The starting design is a 65-residue minibinder with two helices, set against tubulin-specific chaperone A from Acytosteliales.

Starting design: MKKIDFRELLEKAEKFAEKMEKVLEPFENDDADDDDVIIAFLTYAMFLAILRFLIRRAARREEEN

Target: MVLVSKSSTLASDLNRNLKVKIDSLKRLEKDYKYYQKELEEQKNTVQQFKNDSTKDEYDVKKQVEILDENKTMIIDTVKRLTDSVNILTDFLDDNQDKTESLEQYNEALELVERLYSEYLDGN

Predicted structure:
Amino acid sequence: MVLVSKSSTLASDLNRNLKVKIDSLKRLEKDYKYYQKELEEQKNTVQQFKNDSTKDEYDVKKQVEILDENKTMIIDTVKRLTDSVNILTDFLDDNQDKTESLEQYNEALELVERLYSEYLDGN
Amino acid sequence: MKKIDFRELLEKAEKFAEKMEKVLEPFENDDADDDDVIIAFLTYAMFLAILRFLIRRAARREEEN
């Protein structure tokens, strides 16, 4: 396999770059799911405090501030997730003739298709 | 399985349009928390990017056949 000496440096760089993008996207997906769960829990907590006669206006305000922080985290995470998807898909498109032969190409494609199907269709 | 035909792509595009209508529905009813709508819109912008990629890939594979 003579292609290994010089083309392996290029192919190895592309494969490493692809793996980094895949791993980054998977991490951001995990963060998104975590913050979604946290947001729903905090929405319930705010409602519980509003209905609790032992909680005053200050108590409720503190929980609303936490809810606002949760929303900020989700907005940031979705922006990063979207950027990561664009980076990955642009990388695959820009290097199509080289990336389709990489070991992790099918993994990247499956990830992109899973994100589309799983989150667009919902539960 | 790896190849997306045009019927499948049309179905995906129709589902995306349906989801976009749901994202905009709270604005029409004045029920929306602005942050919730922003989150939903950003999420569907990501899915548009994915759909565009899948369409481009399908078109390229048609030319190779």
């Amino acid at each position: 396999m003579v292609l290994v000496s010089k083309s392996s440096t290029l192919a190895s760089d592309l494969n490493r770059n692809l793996k980094v993008k895949i791993d980054s996207l998977k991490r951001l997906e995990k963060d998104y799911k975590y913050y979604q769960k946290e947001l729903e829990e905090q929405k319930n907590t705010v409602q519980q405090f509003k209905n609790d006669s032992t909680k005053d206006e200050y108590d409720v305000k503190k929980q609303v501030e936490i809810l606002d922080e949760n929303k900020t985290m989700i907005i940031d995470t979705v922006k990063r997730l979207t950027d990561s998807v664009n980076i990955l898909t642009d990388f695959l498109d820009d290097n199509q003739d080289k990336t389709e032969s990489l070991e992790q190409y099918n993994e990247a494609l499956e990830l992109v298709e899973r994100l589309y199907s799983e989150y667009l269709d919902g539960n | 399985m790896k190849k997306i035909d045009f019927r499948e792509l049309l179905e995906k595009a129709e589902k995306f349009a349906e989801k976009m209508e749901k994202v905009l529905e709270p604005f029409e009813n004045d029920d929306a928390d602005d942050d919730d709508v922003i989150i939903a819109f950003l999420t569907y912008a990501m899915f548009l990017a994915i759909l565009r990629f899948l369409i481009r890939r399908a078109a390229r594979r048609e030319e190779e056949n």

Binder helix 2 makes most of the interface, laying I39, L42, M46, I50 and F53 along a largely hydrophobic target strip that includes I75, V78, L81, V85 and V112. At one end, binder R56 and R60 form salt bridges with target D93, while helix 1 sits beside target Y116 and L120. All structures, and every judgment that a mutation raises, lowers or preserves binding, are computed rather than measured.

Variant 1. Following I39V, F47Y and L51F, the binder is predicted to bind about as tightly as the starting design. V39 still reaches target I74 and I75. Y47 keeps target Y116 but loses Y119 and L120, and F51 has no stable partner. A new hydrogen bond from binder K19 to the target backbone may compensate. The start remains the working design.

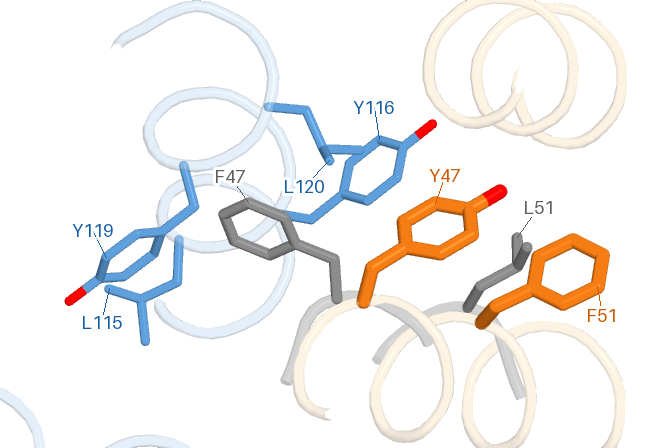
F47Y and L51F near target Y116, Y119 and L120, with old side chains gray, new ones orange and target residues blue. These views use one predicted model apiece and draw its polar contacts as dashes; only those that persist from model to model count as bonds in the text.

Variant 2. L42S leaves predicted binding essentially unchanged and is not kept. Serine retains target V78 while losing K79 and the backbone hydrogen bond to T82, which suggests that this position does not need a large hydrophobe.

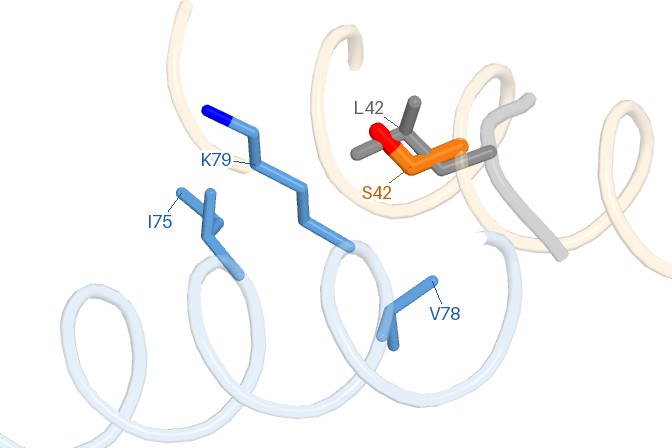
L42S beside target I75, V78 and K79.

Variant 3. The M46F substitution enhances predicted affinity. Phenylalanine keeps methionine's contacts with target L81 and V85 and gives up T82, while binder I50 gains target L115. A rigid ring probably fills this hydrophobic patch better than a flexible chain. M46F enters the working design.

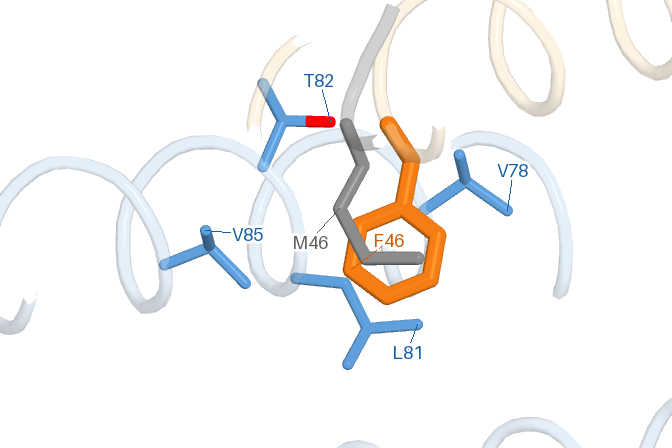
M46F among target V78, L81, T82 and V85.

Variant 4. With I38Q and L42E, the binder is expected to bind more tightly. Q38 stays against target I75, and E42 keeps target V78 and K79 but lets go of I75. Glutamate may suit the nearby lysine's charge, though no salt bridge appears and neither mutation is tested alone. Both carry forward.

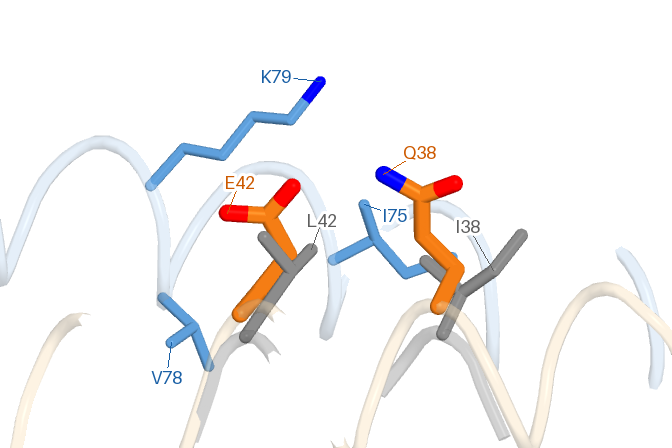
L42E and I38Q near target I75, V78 and K79.

Variant 5. K12Q, F16L and L51V together strengthen modelled binding. L16 meets target L120, where F16 had no lasting contact, and V51 keeps target Y116 while releasing L120. Q12 also stays on Y116 but loses lysine's salt bridge to target D121. A better fit between the smaller side chains and this patch may outweigh that loss. All three are kept.

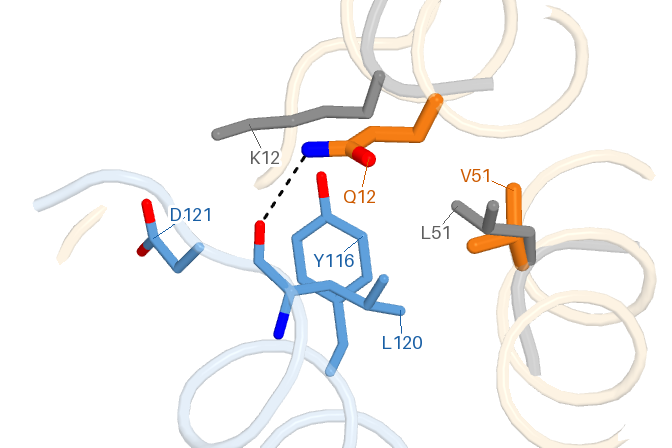
K12Q and L51V with target Y116, L120 and D121.

Variant 6. The K2R, I39V, A49I and V51T substitutions sharply reduce predicted affinity. R2 stays off the interface, V39 loses target K71 and I74, and I49 adds target N86. T51 trades nonpolar contact with target Y116 for a hydrogen bond, and binder I4, L9 and Q12 leave that ring. Poorer burial of Y116 or crowding at position 49 could be responsible. The set is dropped.

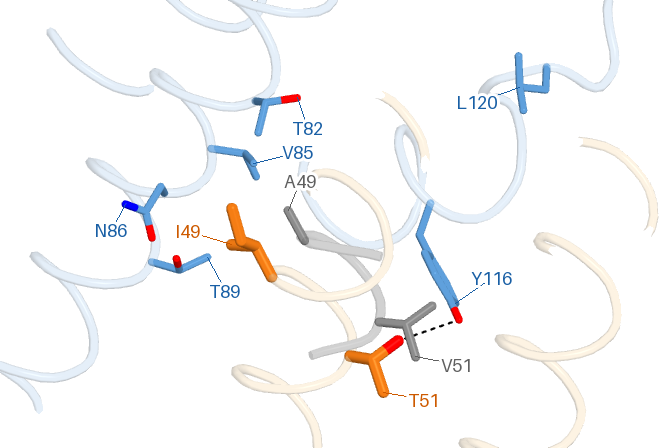
A49I and V51T with target V85, N86, Y116 and L120.

Variant 7. Following F47H, the binder is predicted to bind less tightly. Histidine holds target L120 but loses Y119, so in this setting the smaller, more polar ring seems to cover the patch less well. The working design is unchanged.

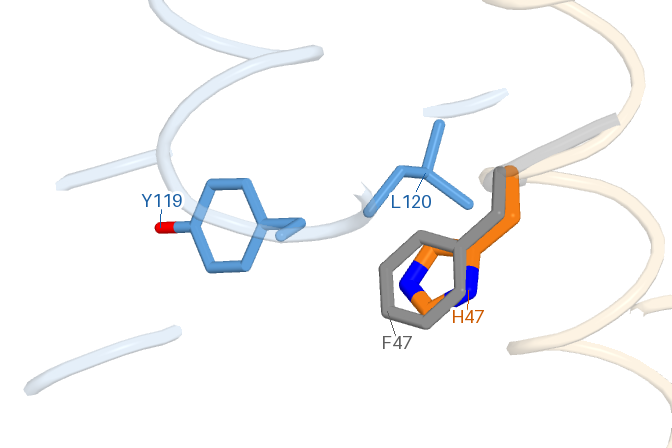
F47H beside target Y119 and L120.

Variant 8. E8K, L16Y, E42K and R60K weaken computed binding. K8 gains a salt bridge to target D121, and Y16 hydrogen-bonds to the target backbone. However, K42 loses contact with the like-charged target K79, and K60 lacks arginine's salt bridge to target D93 and hydrogen bond to Q96. These losses plausibly dominate, and none of the four is retained.

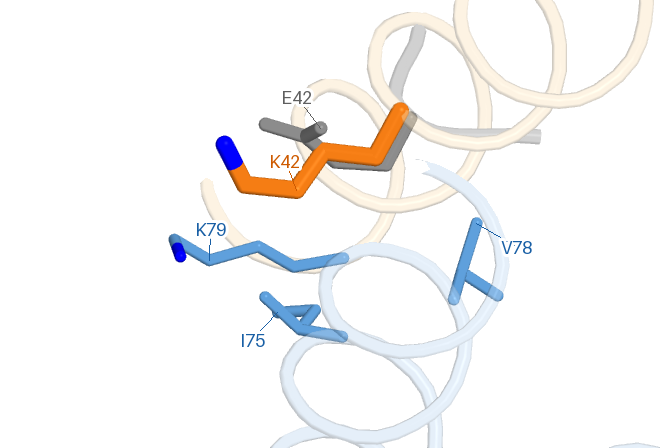
E42K near target I75, V78 and K79.

Variant 9. The L54Y substitution lowers predicted affinity and is discarded. Tyrosine exchanges target V112 for E113 while staying on Y116, and binder I4, L9 and L16 lose their hold on target Y116 and L120. The larger ring may be displacing neighbouring parts of the binder.

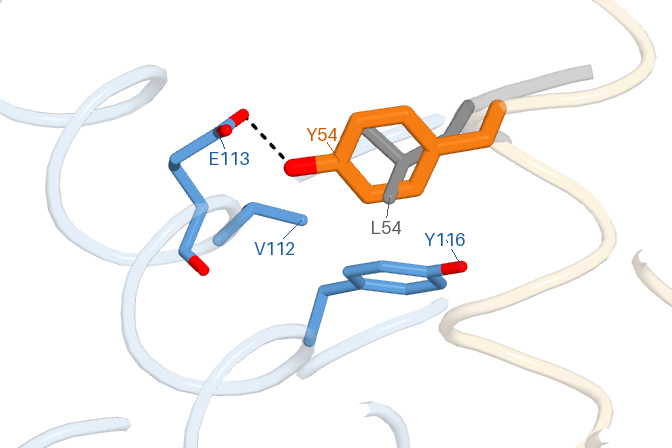
L54Y with target V112, E113 and Y116.

Variant 10. After Q38R, F46Y and L54I, the binder is expected to bind less tightly. R38 brings a positive charge close to target K79, and I54 loses target V112. Y46 adds target V78 but carries a hydroxyl into a hydrophobic patch. Any of these could cost binding, and the working design stands.

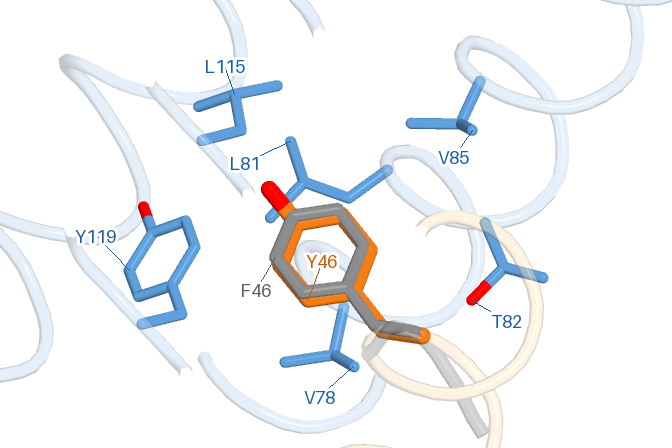
F46Y among target V78, L81, V85, L115 and Y119.

Variant 11. I50L and F53L weaken predicted binding. L50 loses target Y116, and L53 shifts from target L92 and L109 toward V85 and L88. Binder R60 also leaves target D93 for D97 and E100. Leucine may be too short to span the surface that F53 covers, although the pair's effects are not separated. Neither is kept.

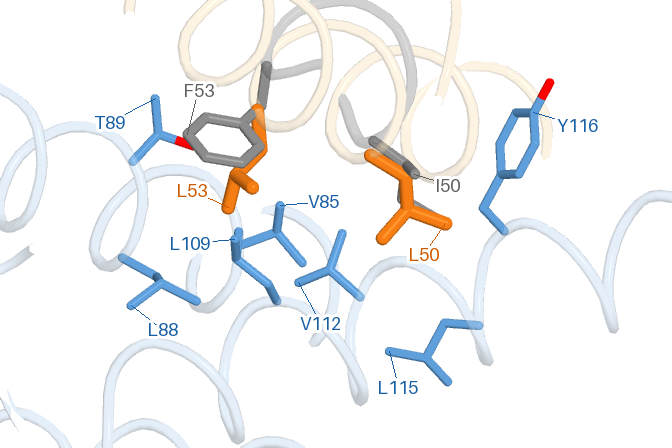
F53L and I50L with target V85, L88, L109, V112 and Y116.

Variant 12. The F46L, F53M and R57H substitutions greatly reduce modelled affinity. L46 exchanges target V85 for V78, M53 exchanges target L92 for L88, and H57 gains a hydrogen bond to target Y105. Removing both phenyl rings from the hydrophobic strip is a likely cause, but H57 may contribute. The set is rejected.

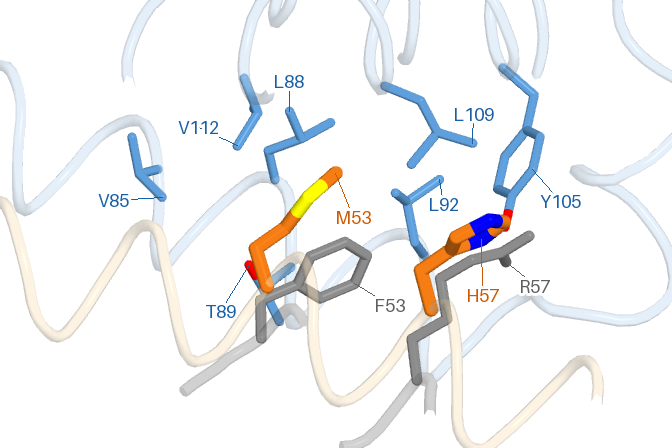
F53M and R57H near target L88, L92, Y105 and L109.

Variant 13. Following I39F, F47V and R60N, the binder is predicted to hold the target less tightly. F39 trades target K71 for V78, and V47 loses target Y119. N60 hydrogen-bonds to target D93 and Q96 but, being neutral, cannot keep the salt bridge. The lost charge and reduced coverage may both matter. Nothing carries forward.

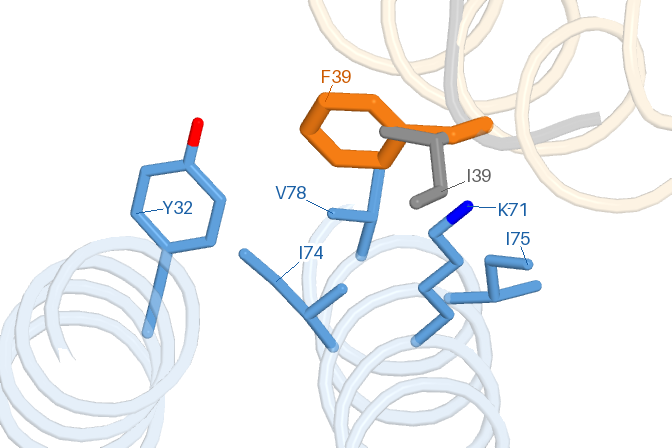
I39F among target Y32, K71, I74, I75 and V78.

Variant 14. P26A, D34P, D35L and F47H strengthen predicted binding. Positions 26 and 34 make no persistent target contact before or after, though proline may favour the start of helix 2. L35 rests against target D68 and K71, removing aspartate's like-charge approach to D68, which plausibly helps. H47 now reaches both target Y119 and L120; since it fares worse alone, the accompanying mutations appear to accommodate or outweigh it. All four join the working design.

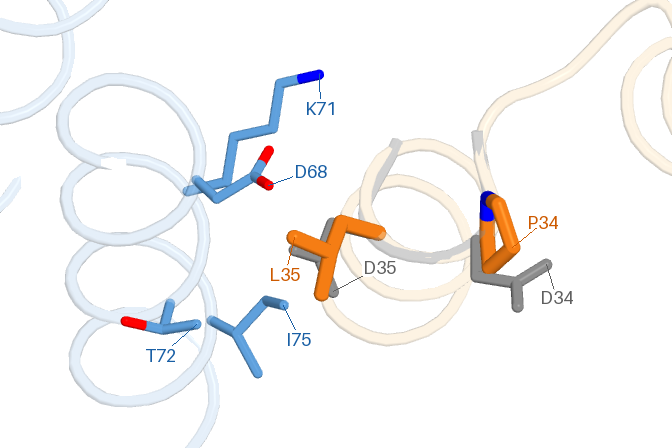
D35L and D34P near target D68, K71, T72 and I75.

Variant 15. The T43I substitution is roughly neutral for computed affinity. Threonine only grazes target Y32 and V78, whereas isoleucine settles against V78. The added contact brings no evident benefit, and T43 stays.

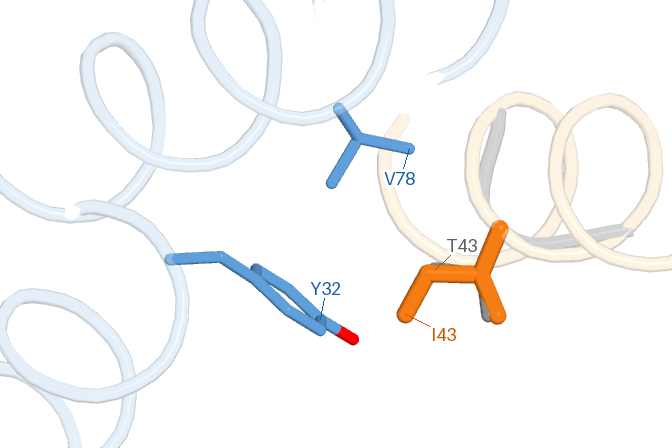
T43I beside target Y32 and V78.

Variant 16. With E8Q, L16I, F53L and L54F, the binder is expected to bind less tightly. Q8 loses the hydrogen bond to target Y116, I16 scarcely reaches target L120, and L53 again gives up target L92 and L109. F54 keeps leucine's partners. New polar links from binder R52 to target N86 and D90 apparently fail to compensate, and the set is dropped.

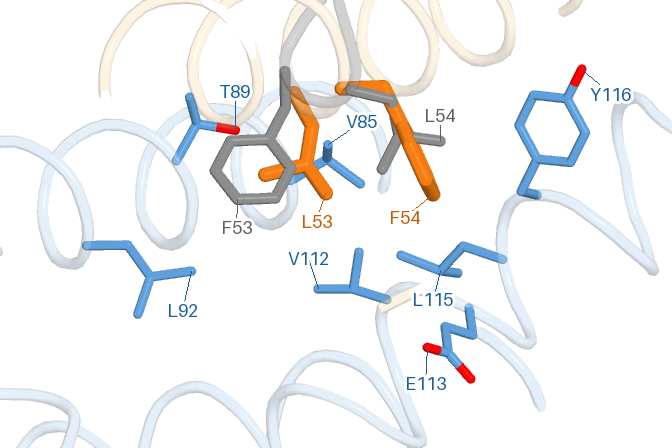
F53L and L54F with target V85, T89, L92, V112 and Y116.

The best design overall is variant 14, predicted to bind far better than the start and modelled with a confident interface. It carries K12Q, F16L, P26A, D34P, D35L, I38Q, L42E, M46F, F47H and L51V.

Final design: MKKIDFRELLEQAEKLAEKMEKVLEAFENDDADPLDVQIAFETYAFHLAIVRFLIRRAARREEEN

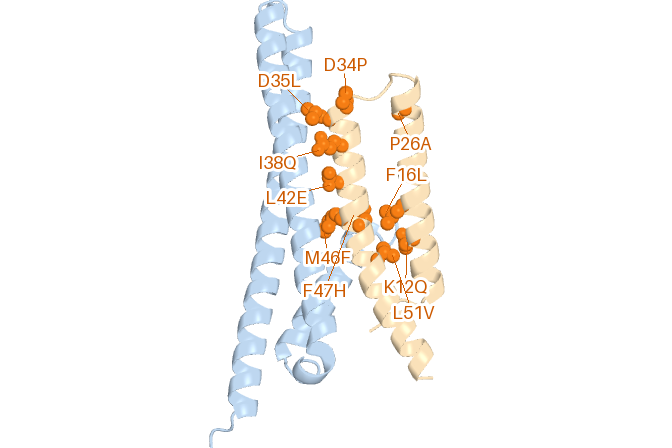
The whole final complex, with the target pale blue, the binder pale orange and side chains that differ from the start as orange spheres.

Against this target, the predictions favour a binder helix with phenylalanine at 46, over target L81 and V85, and at 53, over target L92, L109 and V112. The evidence for F46 is direct, while that for F53 comes from combined mutations. Around target Y116 and L120, they favour aliphatic side chains such as binder L16, I50, V51 and L54, with a ring at 47 that reaches target Y119. Histidine serves there only in the company of other changes.

Toward the ends of the interface, the favoured designs have arginine at binder 60 for target D93, leucine at 35 beside target D68, and glutamine and glutamate at 38 and 42 near target I75 and K79. The predictions argue against tyrosine at binder 54 and, less directly, against positive charges at 38 or 42, hydroxyls at 46 or 51, and giving up the rings at 46 and 53.